The target is a glutamyl-tRNA amidotransferase from Alphaproteobacteria, or possibly one domain of it. Its sequence is: MSLENKIDLKLTEALKNKEKNIFPTLRLIISAIKDLKISKKVREGYLKDNEVIGILKKMIKQRNDSCEAYKKAGRDDLLNNEKKEIEIINEFLPTQLNENETAKLCEDIVKNTNSNSMKDMGKVMGALKTKHGDILDFSVVNRILKTLLNK

The starting design, a 64-residue minibinder, has the sequence: LELAIKTLERHISEFRSFPRHAAAGDYGGEEAKEMLEIHLNRISGASPVVKKVAKMDFKEAINN

Predicted structure:
Amino acid sequence: MSLENKIDLKLTEALKNKEKNIFPTLRLIISAIKDLKISKKVREGYLKDNEVIGILKKMIKQRNDSCEAYKKAGRDDLLNNEKKEIEIINEFLPTQLNENETAKLCEDIVKNTNSNSMKDMGKVMGALKTKHGDILDFSVVNRILKTLLNK
Amino acid sequence: LELAIKTLERHISEFRSFPRHAAAGDYGGEEAKEMLEIHLNRISGASPVVKKVAKMDFKEAINN
């Protein structure tokens, strides 16, 4: 069962059970998926799981940014709403690698692609995205690769 | 102030696509009404936050 299909089923369940704290966030995910399908001119079928995961990670980053703004303004009510949405979105993400595990993957790819400088960044990022993109935090990846390749 | 602006922009962007999805029949009638209110409340909630953060940043700039 694809990740998009799991989200569709969860939305259907949340609407049936009138889970007002859950279905609006699920609907936003489905809307973002549909917008991406229009952008990519996908007319039928489900998105690949890695495409859905990319949407979810973007949505989480956007909500983390909002948490920071709402915290600065002292709006704990809005802050808590954003945090609840993050929790819902996180339910669909695979377990992410920690920093040590990420560093090992980055080192392995750098070694396997025979990379040694920042000119190789695009090649290494592309390989990581293709092989392991679902489980990597690419802000962490970018930081680690800058350390490995900045020679 | 930039993150507050980005937050308001996100809420508007999500709302901008709502009529298209509703017209496509994606929503039940009661769901559509609830989602409309949610979008409007998110925008109305974020707008004062932009104002408050802007005033805070201006006050900080004057004091430095």

The site on the target is mostly helical. It offers nonpolar side chains such as F23, P24, L28 and Y70 among charged ones such as R27, K34, D35, R63 and E82, and the binder meets it with two helices and the loop between them. All structures and outcomes here are computed predictions, plausible but untested by experiment. Each design is made from the best one so far, called the template, and compared with it.

The first design carries A46G, in the binder's second helix, where the alanine only grazes target Y70. The predicted verdict is strongly detrimental, and the model finds no reliable bound arrangement. So light a contact hardly explains the loss, but glycine may destabilize the helix.

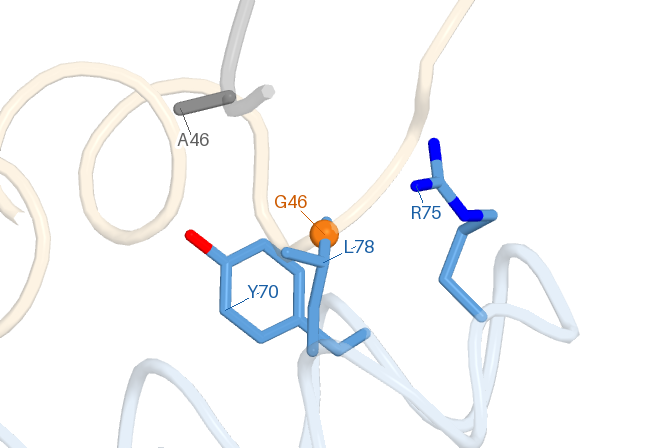
A46G laid onto the earlier design's pose near target Y70, R75 and L78, with the old side chain gray, the new one orange and target residues blue. The close-ups each come from a single predicted structure, whose polar contacts are dashed; the text goes by what most predictions agree on, which may be fewer bonds.

G45I replaces the neighboring glycine, which brushes target R75 and L78. This variant is predicted to bind about as tightly as the template and is not kept. The isoleucine rests against target L78, but binder V49 loses contact with target A73, so the changes may cancel.

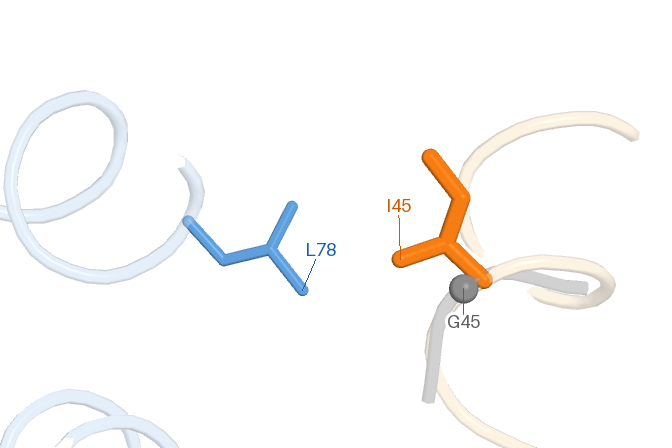
G45I beside target L78.

Farther along the helix, K52R replaces a lysine that lies against target A73 and hydrogen-bonds to its backbone. The variant is expected to keep the template's affinity, and the lysine stays. Arginine retains the packing without the hydrogen bond, which suggests that this bond is dispensable.

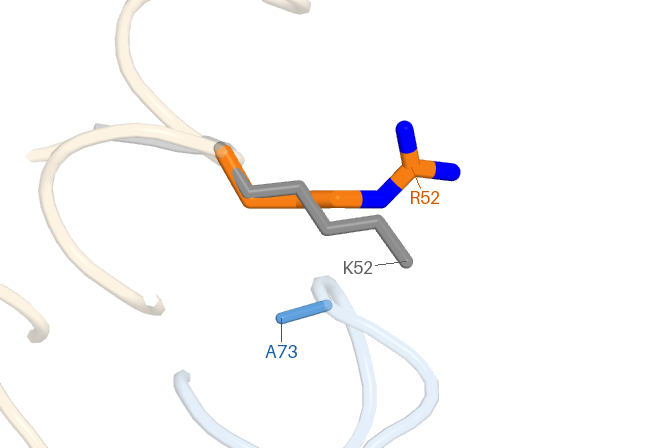
K52R beside target A73.

E14H+S17N+D26S+V49A alters both helices and the loop. In the first helix, E14 touches target L28 and pairs with R63, while S17 grazes target D35. Loop residue D26 forms a backbone hydrogen bond with target R27 and a salt bridge with K34, and V49 sits against target Y70 and A73. Relative to the template, predicted binding deteriorates sharply, with no dependable pose. Removing salt bridges while shrinking a nonpolar contact is a plausible cause, but no single replacement can be blamed.

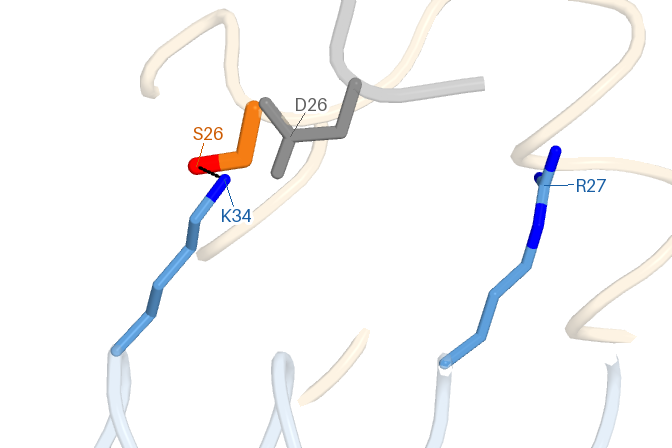
D26S, one replacement in this design, with target R27 and K34.

V49D changes only the valine that meets target Y70 and A73. The model indicates that it probably impairs binding severely, again leaving the pose uncertain. A carboxylate pressed against these side chains would give up water without gaining a charged partner, so the position seems to need nonpolar character.

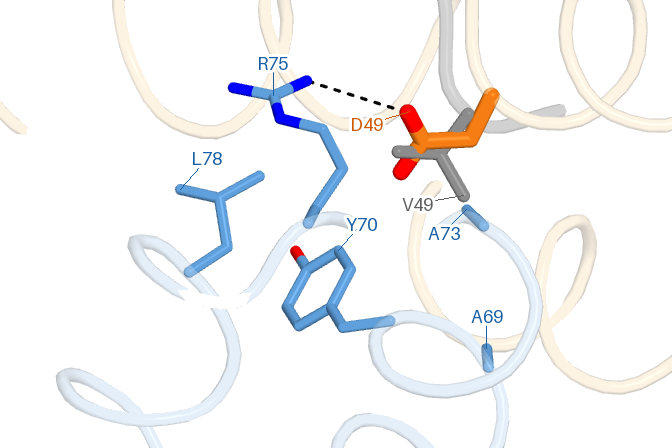
V49D with target A69, Y70, A73, R75 and L78.

G45D+P48E replaces the glycine near target R75 and L78 and a second-helix proline with no lasting target contact. Should the binder carry both, its predicted affinity rises, and this design becomes the template. D45 settles against target L78, E48 just reaches target R75, and binder R42 no longer crowds the like charge of target R63. Acids should suit the neighborhood of R75, and replacing glycine and proline may steady the helix, though the contributions cannot be separated.

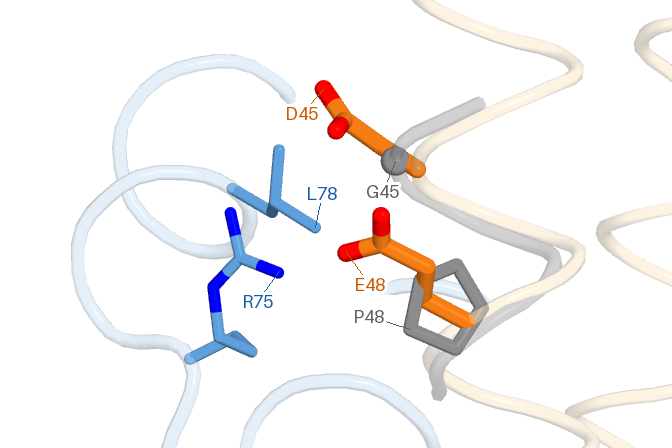
G45D+P48E with target R75 and L78.

E14D+E31K shortens the acid paired with target R63 and reverses the charge of E31, a second-helix residue that lies on target L15 and F23 and pairs with R27. The computed effect is inconsequential, and the template stands. D14 still touches target L28, but K31 only skims target K20 and F23. Both salt bridges disappear, as do the bonds from binder E34 to target K20 and from binder D26 to target R27. Binder Y27 gains contact with target F23, which may compensate, but the contacts do not fully explain this tolerance.

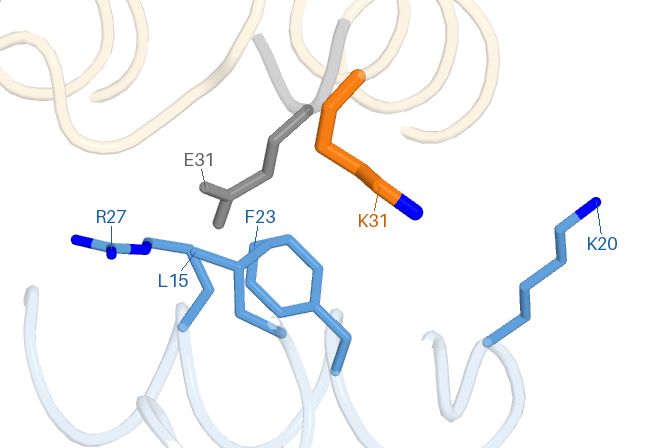
E14D+E31K, shown at position 31 with target L15, K20, F23 and R27.

The next design is A4E+I38Y+R42K+S44I. In the first helix, A4 grazes target A69. In the second, I38 rests on target P24, R42 pairs with target E85, and S44 has no steady partner. The variant is predicted to bind more tightly and becomes the template. Y38 spans target P24, L28 and E85, hydrogen-bonding to the last, and K42 pairs with both target E82 and E85. E4 leans on target A69, while I44 makes no lasting contact. Binder E34 gains contact with target F23, and binder M56 leaves target K72. Tyrosine's ring and hydroxyl appear well matched to a nonpolar patch bordered by acid, but the gain belongs to the whole set.

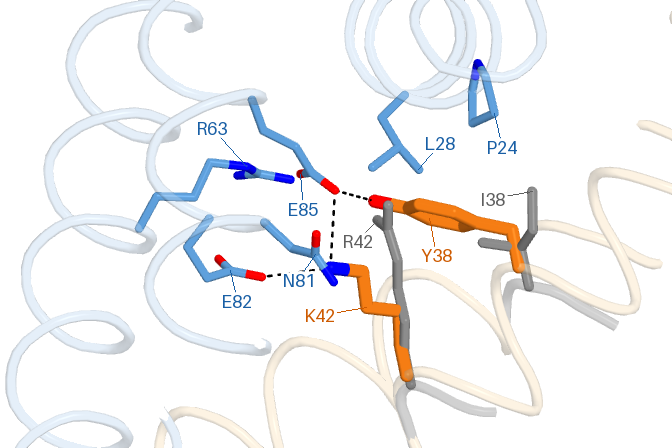
I38Y+R42K with target P24, L28, R63, N81, E82 and E85.

E4Q+R20Y+Y27R+M35F replaces E4, on target A69; R20, a first-helix partner of target D35; loop residue Y27, against target R27; and M35, which covers target F23, P24 and R27 from the second helix. The variant is expected to lose much of its affinity. Q4 adds a hydrogen bond to the backbone of target A69 and F35 preserves the methionine's contacts, but the new residues at 20 and 27 disengage. Binder H21 also loses target K34 and D35, and D26 loses its backbone bond. The damage probably lies around the loop, where an arginine now stands near the target's own R27.

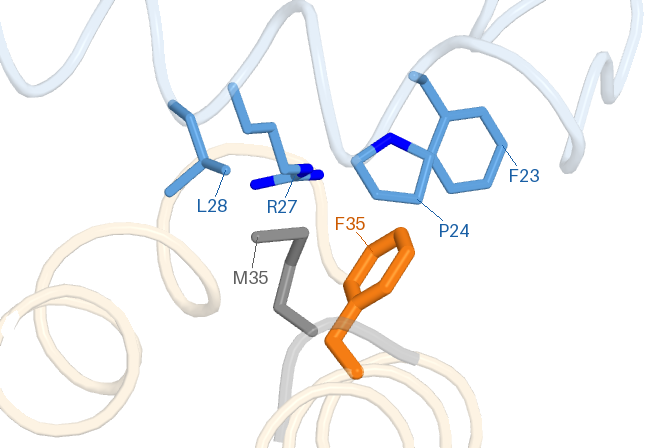
M35F with target F23, P24, R27 and L28.

D26E lengthens the loop acid that bonds through the backbone with target R27 and both touches and pairs with target K34. Predicted binding persists essentially unchanged, so the aspartate stays. Glutamate reproduces these contacts, suggesting that the flexible lysine accommodates either length.

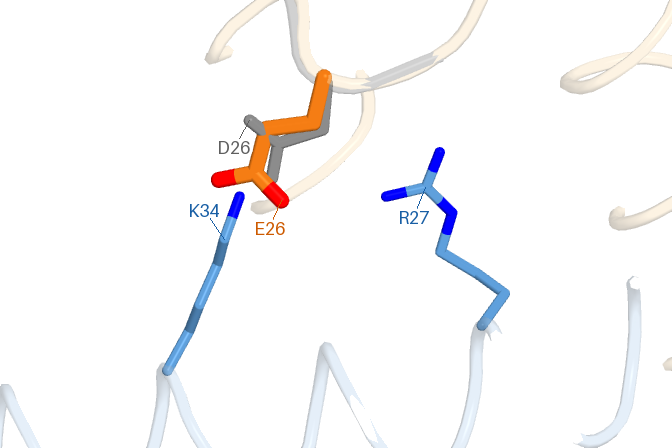
D26E with target R27 and K34.

S17A removes a hydroxyl that, in the present template, hydrogen-bonds to target D35. According to the model, it probably makes no difference to binding and is not kept. Alanine has only glancing contact with D35, so the bond seems worth little, perhaps because water can substitute for it.

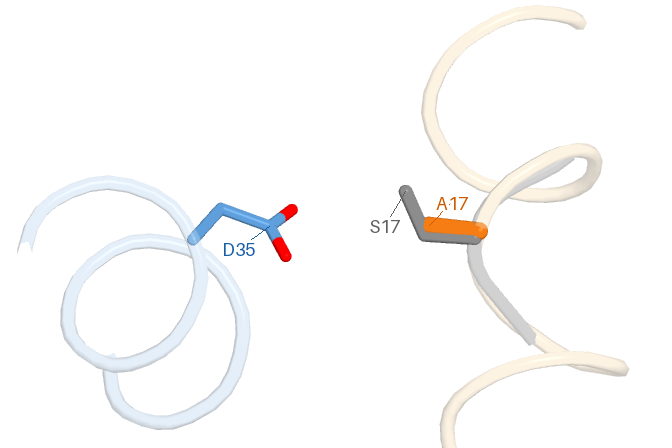
S17A beside target D35.

A23K, at the end of the first helix, replaces an alanine with no steady target contact. With this replacement, computed affinity rises, and the design becomes the template. The lysine makes no steady contact either, although binder H21 switches its hydrogen bond from target D35 to S31. The contacts offer no clear explanation; the effect may be indirect, acting through the helix end and adjoining loop.

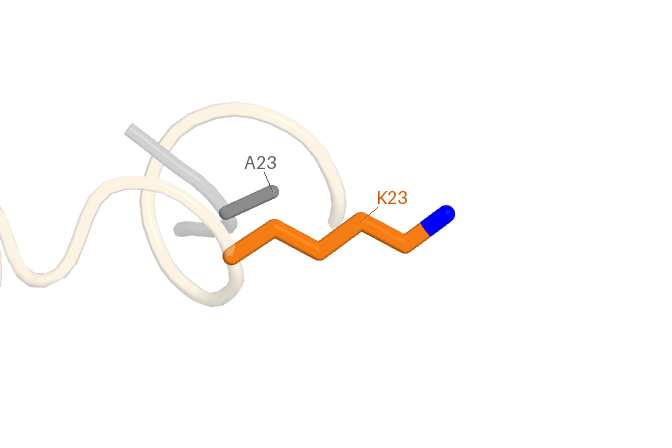
A23K, with no target residue close enough to be drawn.

S17A+D26E combines two earlier replacements on this template, where S17 brushes target S31 and D26 still engages target R27 and K34. The predicted effect is negligible, and neither is adopted. A17 and E26 make the same contacts as their predecessors, consistent with each having been tolerated alone.

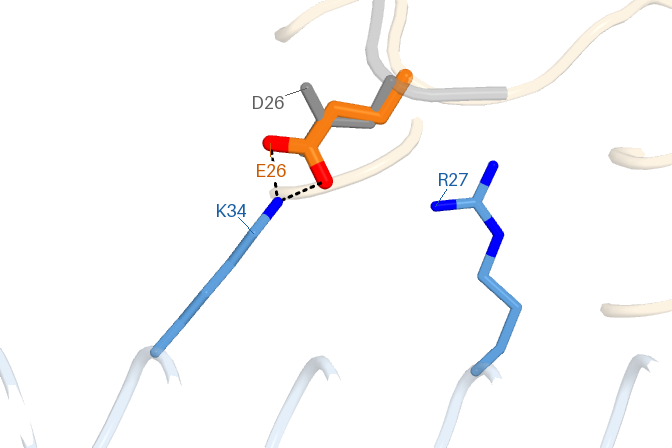
D26E in the S17A+D26E design, with target R27 and K34.

E31W puts a large aromatic group in place of the glutamate that lies on target L15 and F23 and pairs with R27. The variant is modelled as binding less tightly than the template. Tryptophan touches target L15, K18, K20 and F23, but the salt bridge is gone. Binder H21 and D26 also lose their hydrogen bonds to target S31 and R27, and binder E34 loses target F23. Since E14D+E31K gives up the same salt bridge without evident cost, disturbance by the bulky ring is the likelier cause.

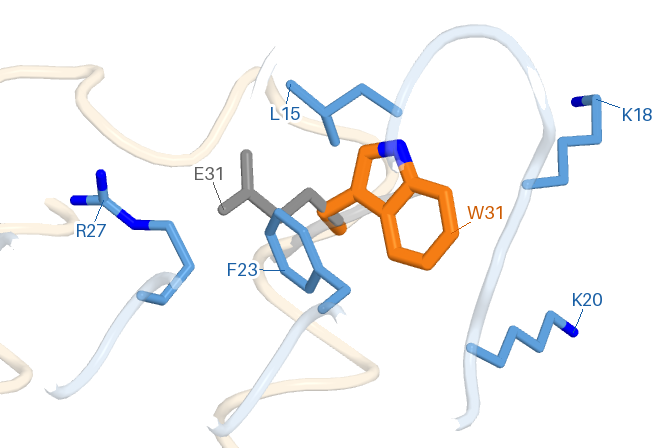
E31W with target L15, K18, K20, F23 and R27.

R10N+E31F replaces the same glutamate along with R10 in the first helix. This arginine lies along target Q62 and R63, despite the latter's like charge, hydrogen-bonds to target S66 and pairs with target E82. The variant is predicted to lose a great deal of affinity. F31 keeps the packing on target L15 and F23, but N10 touches only target Q62. Binder T7 loses its bond to target S66, and H21 trades target S31 for D35, to which S17 also bonds. Asparagine is probably too short to maintain the arginine's network, though the phenylalanine may share the blame.

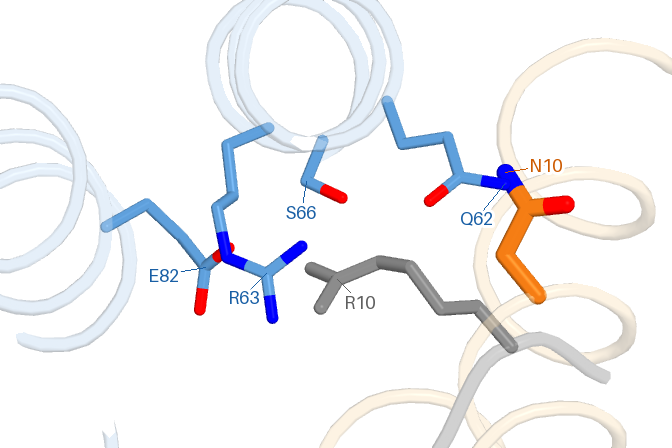
R10N with target Q62, R63, S66 and E82.

S17Q+H21Q changes the first-helix serine that brushes target S31 and the histidine that hydrogen-bonds to it. Relative to the template, computed binding deteriorates. Yet Q21 retains the bond to target S31, and Q17 adds one to target D35. The contacts do not account for the loss, although ordering long, flexible side chains may cost more than their bonds return.

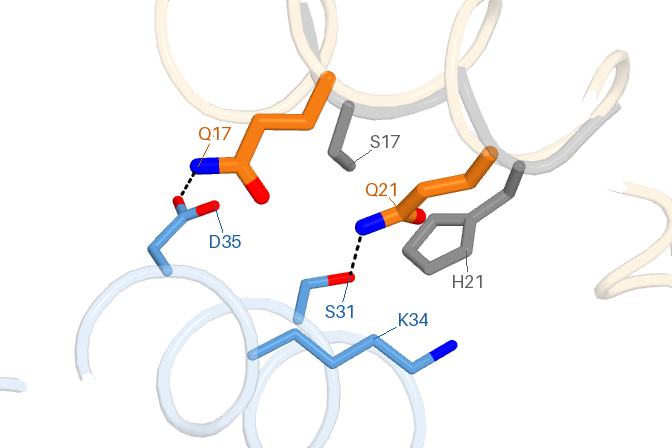
S17Q+H21Q with target S31, K34 and D35.

D26E is now tried alone on the template containing K23, again replacing the partner of target R27 and K34. It is predicted to make little or no difference and is not kept. The backbone bond and salt bridge both survive, reinforcing the view that either acid serves.

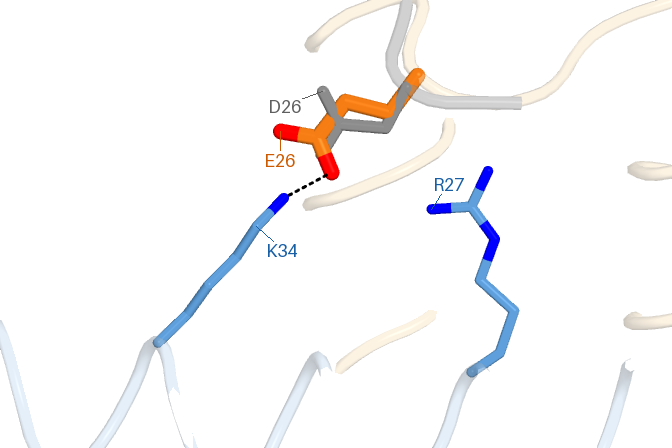
D26E on the K23 template, with target R27 and K34.

E4K+Y27A reverses the charge beside target A69 and removes the loop ring that lies against target R27. Should the binder carry both, its expected affinity falls steeply. K4 still touches target A69, but A27 has no steady partner. Binder D26 loses its backbone bond, H11 loses its hydrogen bond to target Y70, and H21 shifts from target S31 to D35. Both designs that remove Y27 fare far worse, suggesting that the ring anchors the loop against the arginine. Both also change E4, however, so the case is not settled.

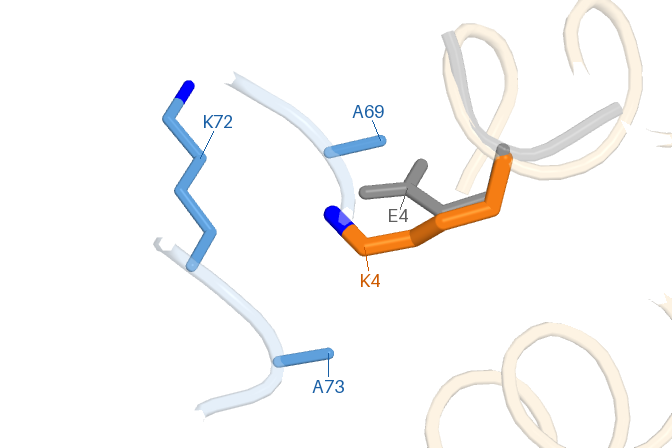
E4K with target A69, K72 and A73.

The best design overall is therefore the template that carries A4E+A23K+I38Y+R42K+S44I+G45D+P48E. It is predicted to bind far better than the starting design, with a confidently modelled interface in which E48 forms a salt bridge with target R75. Its sequence is: LELEIKTLERHISEFRSFPRHAKAGDYGGEEAKEMLEYHLNKIIDASEVVKKVAKMDFKEAINN

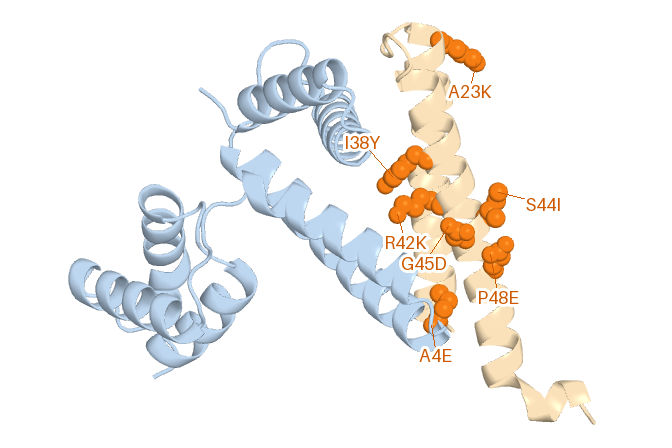
The whole final complex, with the target pale blue, the binder pale orange and the side chains that differ from the start as orange spheres.

For this target, the predictions favor nonpolar packing bordered by complementary charges. On the binder's second helix, that means M35 over target F23 and P24, tyrosine at 38 reaching target L28 and E85, lysine at 42 facing target E82 and E85, acids at 45 and 48 near target R75, and valine at 49 against target Y70 and A73. On the first helix, they favor keeping the long, basic R10 at target S66 and E82, along with R20 and H21 near target D35 and S31, and placing lysine at 23. In the loop, they favor either acid at 26 for target K34 and tyrosine at 27 against target R27. Several of these preferences rest on combined replacements and remain tentative. The clearest things to avoid are glycine at 46, aspartate at 49 and tryptophan at 31, and added contacts alone are no assurance of tighter predicted binding.